Mutating a nanobody against a Cupriavidus HPr domain protein

The target is an HPr domain-containing protein from Cupriavidus, possibly a single domain of a longer chain. The site is a mostly helical surface that combines arginines and polar side chains with a nonpolar patch.

Target sequence: MSSPHGLQGRRATRLTTTASQFECNIQLSSNDCAADAKNVSEVMRLSARAGLRLRIQASGPDESVALRVICALLTD

Starting nanobody, numbered sequentially along the chain: QLQLVESGGGLVQAGGSMRLSCAASGSSFSGIEGWHRQAPGKQRELVAAIVNDVLVYDDSVKGRFTISRDNTKNTVYLQMNSLKVEDTAVYYCARDDISGEPRFYWGQGTQVTVSS

Modelled complex:
């Protein structure tokens, strides 16, 4: 799943708990909307407003591995 | 409640090999599991993970470590080859559990010490 449509309810919680395992900052964005991947409320609001593909950005010491894990989770 | 028990750690000389095991009880595999490590004075870092059958490795261990699982034993392994002194750390397994509200569980950790 690479669309923000599937990031509601339990799927949003799964994403945020996974993202919270990393030290880096992880941001999801779609057009005009952005969310901290570690904040479930922000993720759910992004999913409700965005209908396009997600962009994932990670910045920090573990950014490389974090991106790979989060990308793999979202393409489920 | 999900419980994770690591085993297989210990002392090994540089260049050697070691296999860590993480046996889980209380739930089946949910699709995310992995190994983290924490050396003294450093932050915990992800070493390897299985995410929906995708294998992910930190660059520092790529080519030397292999993560795998045995669903019949509800166990995940970390095969560590060509060990270096800088691999010395406490290794923790972690797994998500989505049978109820999604959450992550952590083992108590197993010490791996690599001597030169």
């Amino acid at each position: 799943m690479s669309s923000p449509h599937g990031l509601q309810g339990r799927r949003a919680t799964r994403l945020t708990t996974t993202a919270s395992q990393f030290e880096c900052n992880i941001q999801l964005s779609s057009n005009d909307c952005a969310a901290d991947a570690k904040n479930v409320s922000e993720v759910m609001r992004l999913s409700a407003r965005a209908g396009l593909r997600l962009r994932i950005q990670a910045s920090g010491p573990d950014e490389s591995v974090a991106l790979r894990v989060i990308c793999a989770l979202l393409t489920d | 409640q999900l419980q994770l028990v690591e085993s297989g750690g210990g002392l090994v000389q540089a260049g050697g090999s070691m296999r860590l095991s993480c046996a889980a009880s209380g739930s089946s595999f949910s699709g995310i599991e992995g190994w983290h490590r924490q050396a003294p004075g450093k932050q915990r870092e992800l070493v390897a993970a299985i995410v929906n059958d995708v294998l992910v490795y930190d660059d520092s261990v790529k080519g030397r470590f292999t993560i795998s699982r045995d669903n019949t034993k509800n166990t995940v392994y970390l095969q560590m080859n060509s060990l270096k002194v800088e691999d010395t750390a406490v290794y923790y397994c972690a797994r998500d559990d989505i049978s109820g509200e999604p959450r992550f569980y952590w083992g108590q950790g197993t010490q791996v010490t690599v001597s030169s």

One side of the site runs from target R10 and R14 through T17 to Q21, and the other includes R68, V69, A72 and L73. All structures and outcomes here come from computed models and comparisons between them, not from measurement. Each round mutates the incumbent, the best binder so far, and its mutations are kept only if the variant outperforms it.

Round 1 tries G100→E + P102→N + F104→N in the binder's CDR3 loop. The G100 backbone hydrogen-bonds to target R10, P102 rests against target R10, T13 and R14, and F104 covers target T17, T18 and Q21. The variant underperforms badly in silico and cannot be placed reliably on the target. Replacing two nonpolar rings with small polar groups may remove too much packing.

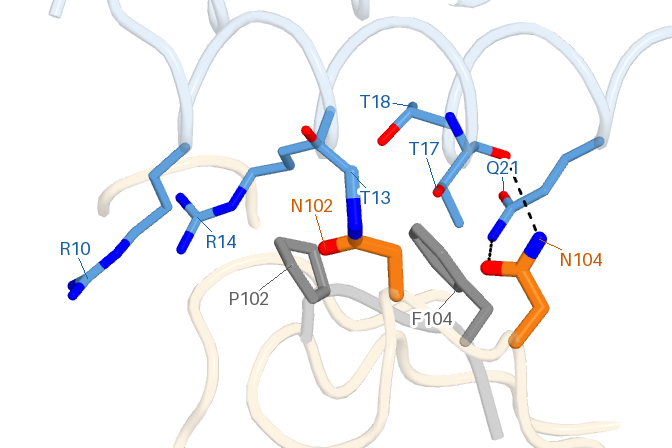
P102→N and F104→N, with old side chains gray and new ones orange, beside target R10, R14, T17 and Q21 in blue. The close-ups each come from a single predicted structure, whose polar contacts are dashed; some don't hold up in repeat predictions, and the text doesn't count them.

Round 2 makes I98→S + E101→Y + P102→G. I98 lies against target R14 and bonds through its backbone to target R10, E101 only grazes the surface, and P102 sits as before. The set is predicted to diminish binding. G102 gains a backbone hydrogen bond to target T17, but S98 scarcely reaches target R10 and G100 loses its bond there. The smaller residues probably leave this helix poorly covered.

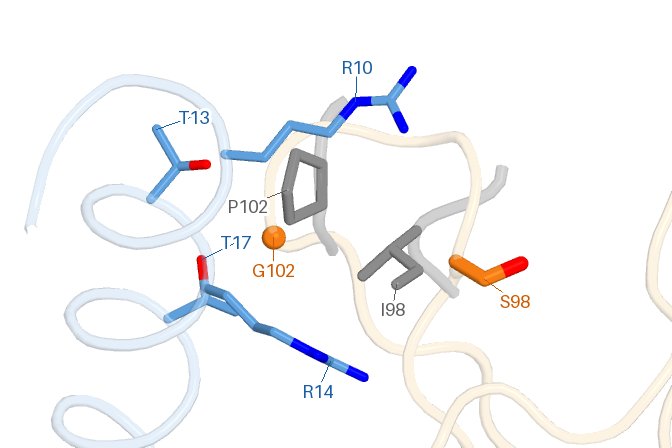
P102→G and I98→S with target R10, T13, R14 and T17.

Round 3, V54→K + I98→S + P102→D, changes the same two CDR3 contacts on target R14, plus a CDR2 valine touching target A72. It underperforms in silico. No dependable complex emerges, so lost CDR3 packing is only a guess at the cause.

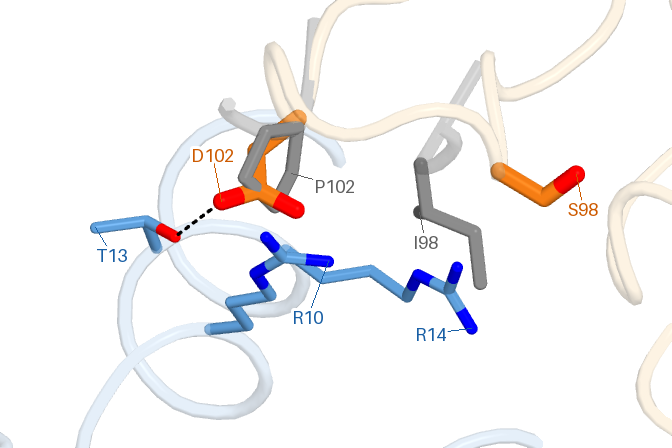
P102→D and I98→S near target R10, T13 and R14.

Round 4 pairs I32→F + V54→K. In CDR1, I32 contacts target R14 and L73, while V54 meets target A72. The pair is predicted to boost binding greatly, and this variant becomes the incumbent. F32 spans target Q21 and V69, and K54 keeps the contact with target A72 while hydrogen-bonding to its backbone and to target T75. Binder H36 and R44 also gain bonds to target Q21, though binder S30 loses one to target R14. The larger ring plausibly bridges the two helices while lysine secures the edge, but their shares cannot be separated.

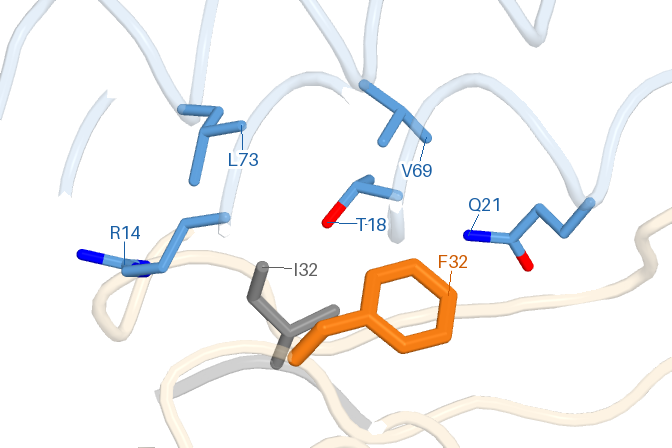
I32→F among target R14, T18, Q21, V69 and L73.

Round 5 tests V51→Y + Y57→V + I98→E. V51 nestles among target V69, A72 and L73, and the backbones of Y57 and I98 bond to target R68 and R10 respectively. Predicted binding is sharply diminished, with no trustworthy pose. Tyrosine may be too bulky for the space that valine fills.

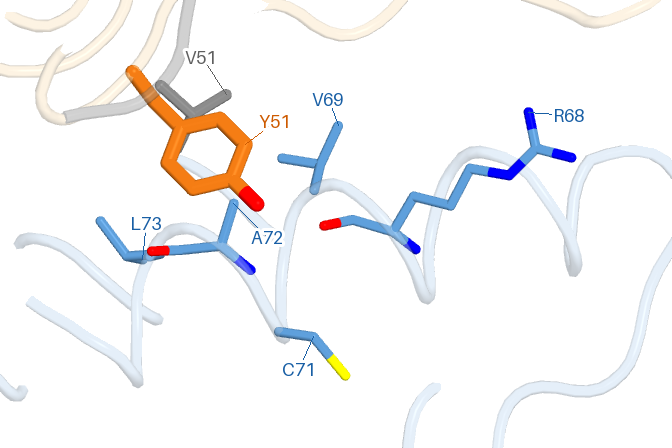
V51→Y, overlaid on the earlier design's pose, with target V69, A72 and L73.

Round 6 brings D58→Y + F104→E. D58 only brushes target V65 and R68, whereas F104 leans on target Q21. In silico, the variant underperforms by a wide margin. Its placement is uncertain, but trading an interface ring for a carboxylate, which is costly to remove from water, is a likely problem.

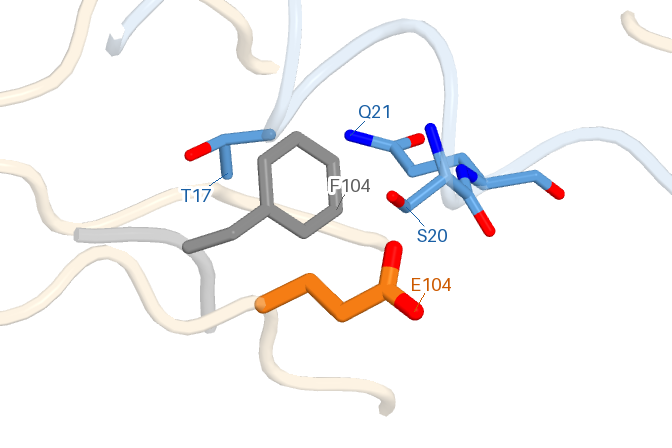
F104→E beside target T17, S20 and Q21.

Round 7 combines F32→Y + I98→S + P102→D. F32 links target Q21 and V69, while I98 and P102 both lie against target R14. These mutations are expected to diminish binding severely, and no clear pose results. The two CDR3 substitutions also appear in round 3, which casts suspicion on them without clearing the tyrosine.

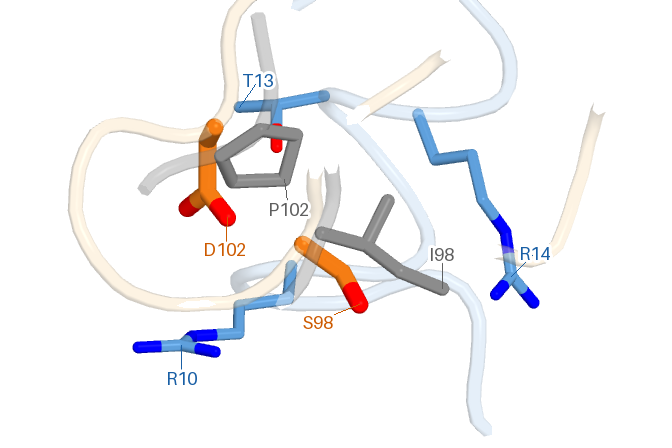
P102→D and I98→S alongside target R10, T13 and R14.

Round 8 introduces F32→H + N52→E + E101→S. F32 touches target Q21 and V69, N52 hydrogen-bonds to target R14 and the L73 backbone while touching target D76, and E101 has no lasting contact. The variant underperforms in silico. H32 bonds to target Q21 and E52 forms salt bridges with target R11 and R14, but binder positions 32 and 51 both lose their packing on target V69. The polar gains apparently fail to repay the nonpolar losses.

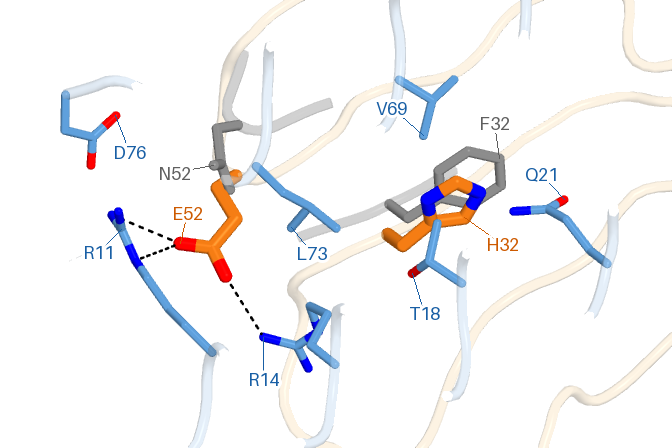
N52→E and F32→H with target R11, R14, Q21, V69 and L73.

In round 9, V51→Y + K54→N + I98→T alters the valine on the target's nonpolar patch, the lysine bonded to target A72 and T75, and the isoleucine on target R14. Modelled binding is greatly diminished, and the arrangement is unresolved. As in round 5, crowding at binder position 51 is plausible, although both rounds also remove I98.

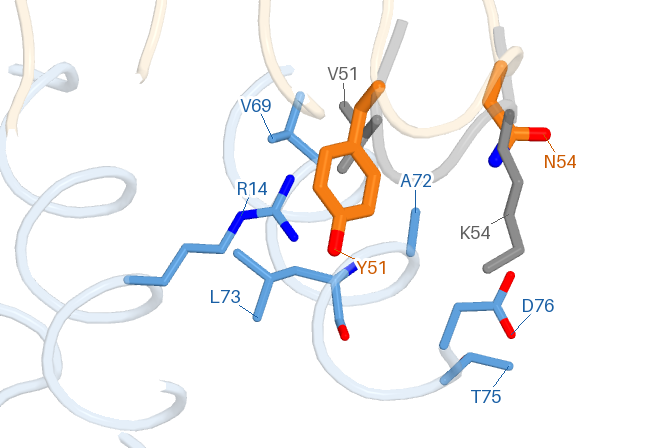
V51→Y and K54→N near target V69, A72, L73 and T75.

Round 10 applies G31→A + N52→Y + F104→Y. G31 hardly reaches target R14, N52 bonds to target R14 and L73, and F104 contacts target Q21. The combination is predicted to diminish binding. Y52 and Y104 hydrogen-bond to target R14 and Q21 respectively, yet both CDR3 backbone bonds to target R10 vanish, as does binder R44's bond to target Q21. Accommodating the larger residues may shift the binder.

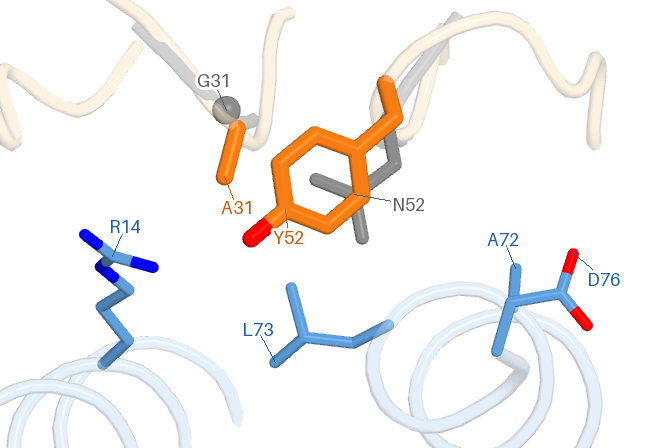
N52→Y and G31→A with target R14, A72, L73 and D76.

Round 11 is F32→M + Y57→F, changing the ring between target Q21 and V69 and a residue whose backbone bonds to target R68. It underperforms the incumbent in silico. Both new residues keep those contacts, but binder R44 and W106 lose theirs with target Q21. Flexible methionine may support its surroundings less well than a rigid ring.

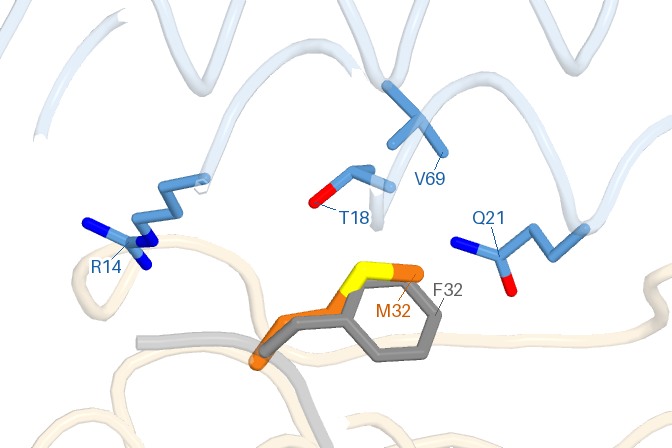
F32→M among target R14, T18, Q21 and V69.

Round 12 tries F32→T + V51→W + P102→N. F32 and V51 share target V69, and P102 sits on target T13 and R14. The variant underperforms heavily in silico, with no reliable placement. Shrinking one packing residue, enlarging another and making a third polar probably spoils the fit.

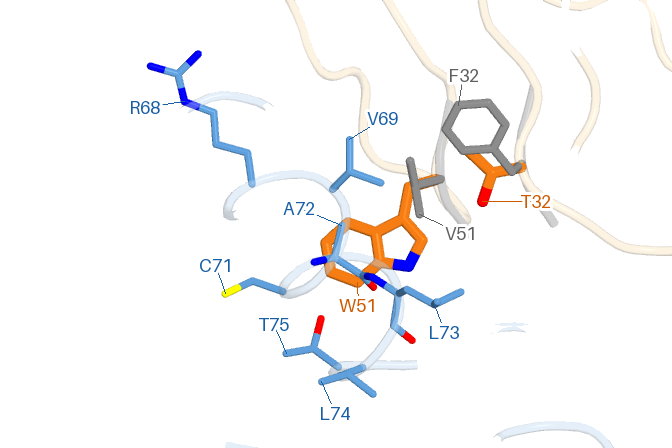
V51→W and F32→T, overlaid on the earlier design's pose, with target V69, A72 and L73.

Round 13 makes G31→A + N52→D + F104→Y, revisiting the glycine near target R14, the asparagine bonded to it and the ring on target Q21. Binding is predicted to diminish steeply. D52 gains a salt bridge to target R14 but sits near the negative target D76, and binder K54 loses its bond to target T75. Only position 52 differs from round 10, so aspartate seems less suitable than tyrosine here, perhaps through charge repulsion.

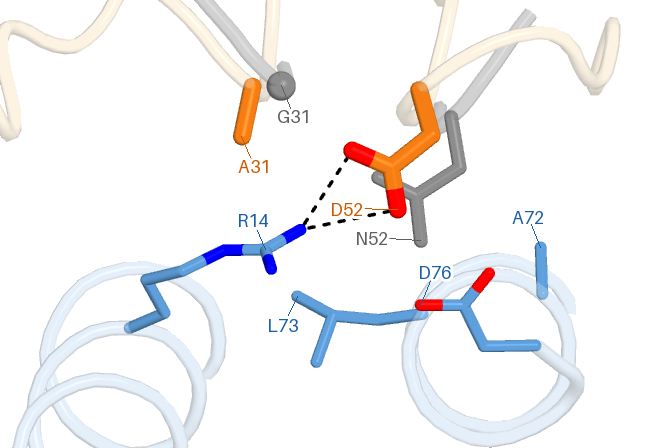
N52→D and G31→A beside target R14, L73 and D76.

Round 14 tests Y57→E + S99→D + P102→L. The Y57 backbone bonds to target R68, S99 skims target R10, and P102 contacts target T13 and R14. The variant roughly ties in silico, so the incumbent stays. E57 preserves the backbone bond, D99 remains peripheral, and L102 lies against target R10 and T13. This suggests that position 57 works mainly through its backbone and that 102 accepts another nonpolar residue.

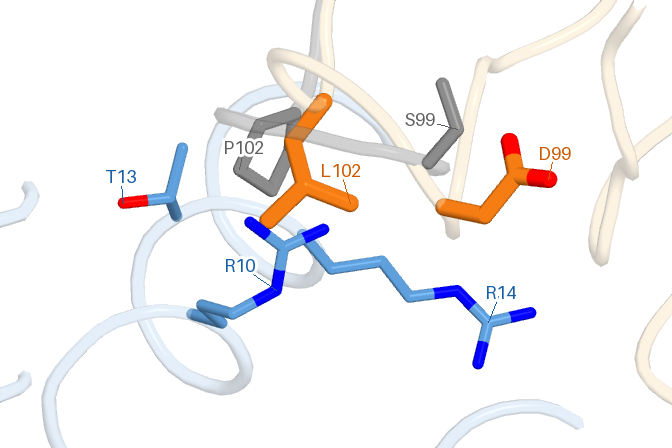
P102→L and S99→D with target R10, T13 and R14.

Round 15 installs G31→S + E101→S + F104→S. Of the old residues, only F104, on target Q21, makes substantial contact. The set is predicted to diminish binding drastically, and no convincing complex forms. Losing the ring is the likeliest cause, echoing rounds 1 and 6.

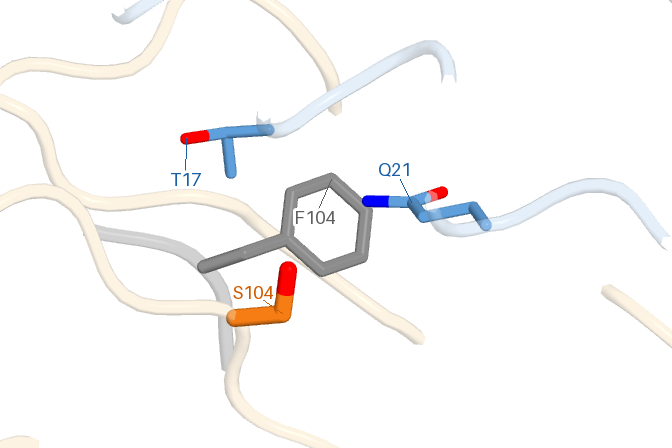
F104→S next to target T17 and Q21.

Round 16 combines G31→D + D58→E + E101→H. G31 grazes target R14, D58 grazes target V65 and R68, and E101 has no regular partner. The variant outperforms the incumbent in silico and replaces it. D31 forms a salt bridge with target R14 and touches target L73, E58 settles against target V65, and H101 just reaches target R10. Binder N52 gives up its bond to target R14. The gain likely comes from engaging underused positions while keeping the main packing residues, though no mutation is tested alone.

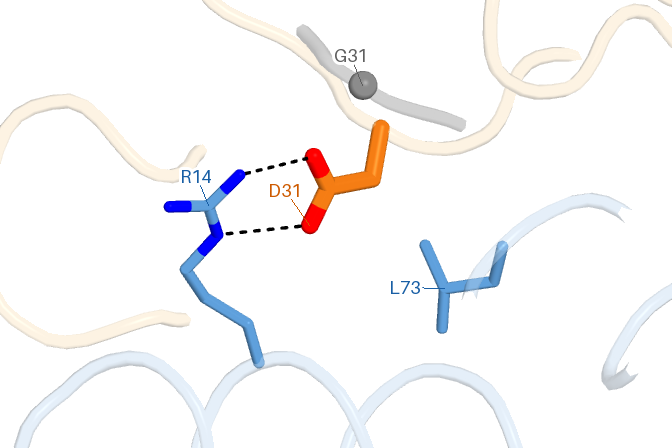
G31→D with target R14 and L73.

Round 17 pairs F32→Y + N52→R. F32 spans target Q21 and V69, and N52 now bonds to the backbone of target A72 and L73. The pair is expected to diminish binding. Y32 contacts target T18 in place of Q21, binder H36 also loses target Q21, and R52 lies near target R14. A disturbed fit and repulsion between the arginines could both contribute.

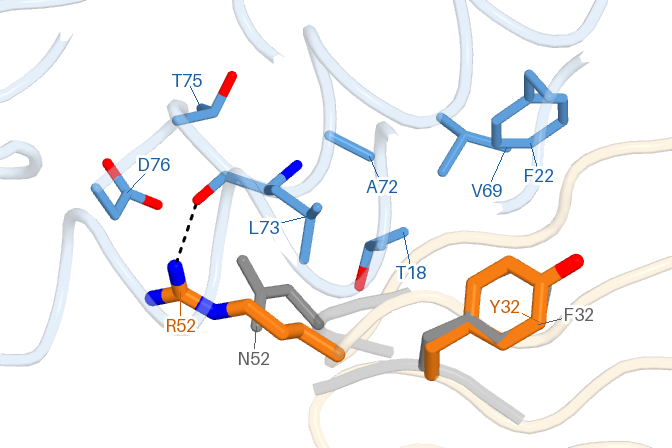
N52→R and F32→Y with target T18, V69, A72 and L73.

Round 18 brings I98→D + F104→Y. I98 engages target R10 and R14, and F104 rests on target T17 and Q21. This variant strongly underperforms in silico. D98 forms salt bridges with both arginines and Y104 keeps the ring's contacts, while binder D31 slips off target L73 and F32 off target Q21. These contacts do not explain so large a drop.

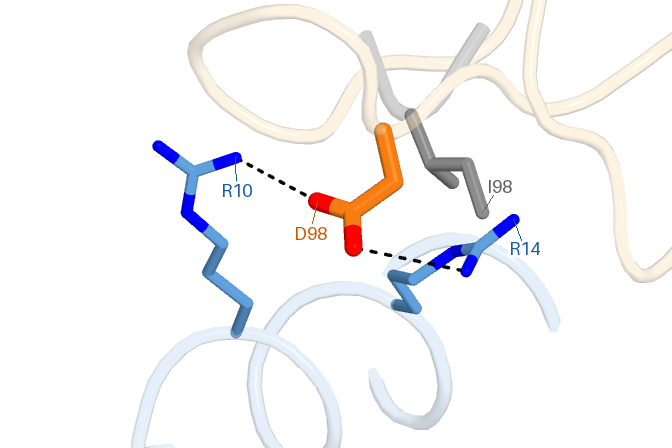
I98→D beside target R10 and R14.

The best design overall comes from round 16. It carries G31→D + I32→F + V54→K + D58→E + E101→H and far outperforms the start in silico, with a confidently modelled interface.

Final sequence: QLQLVESGGGLVQAGGSMRLSCAASGSSFSDFEGWHRQAPGKQRELVAAIVNDKLVYEDSVKGRFTISRDNTKNTVYLQMNSLKVEDTAVYYCARDDISGHPRFYWGQGTQVTVSS

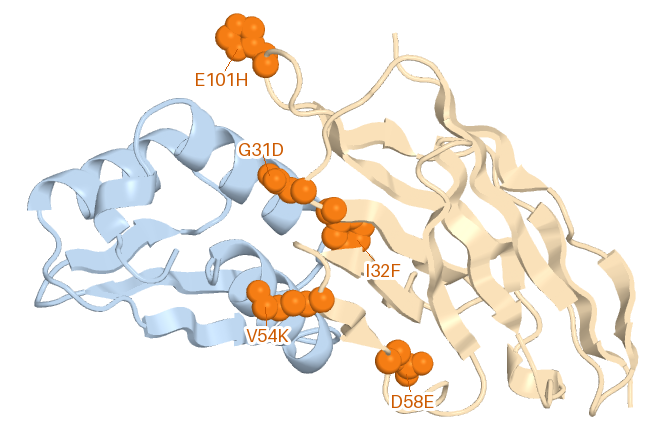
The whole final complex, with the target pale blue, the binder pale orange and side chains that differ from the start as orange spheres.

The predictions favor a binder with a closely fitted nonpolar center: phenylalanine at 32 between target Q21 and V69, a small valine at 51 on target V69, A72 and L73, and phenylalanine at 104 over target T17 and Q21. Along the target's R10 to R14 stretch, they favor isoleucine at 98, proline or leucine at 102, and intact backbone bonds from binder positions 98 and 100. The framework takes part too, with H36, R44 and W106 around target Q21, L46 on target F22 and V65, and D59 paired with target R68.

Around that center, the favored design uses aspartate at 31 for target R14, neutral asparagine at 52 for the target backbone, lysine at 54 for target T75 and glutamate at 58 to reach target V65. Because mutations come in groups, the warnings are inferences. The predictions argue against large aromatics at 51, charged residues at 52, small or polar replacements at 98, 102 and 104, and even tyrosine for either key phenylalanine. They favor adding a salt bridge where it leaves the existing packing in place.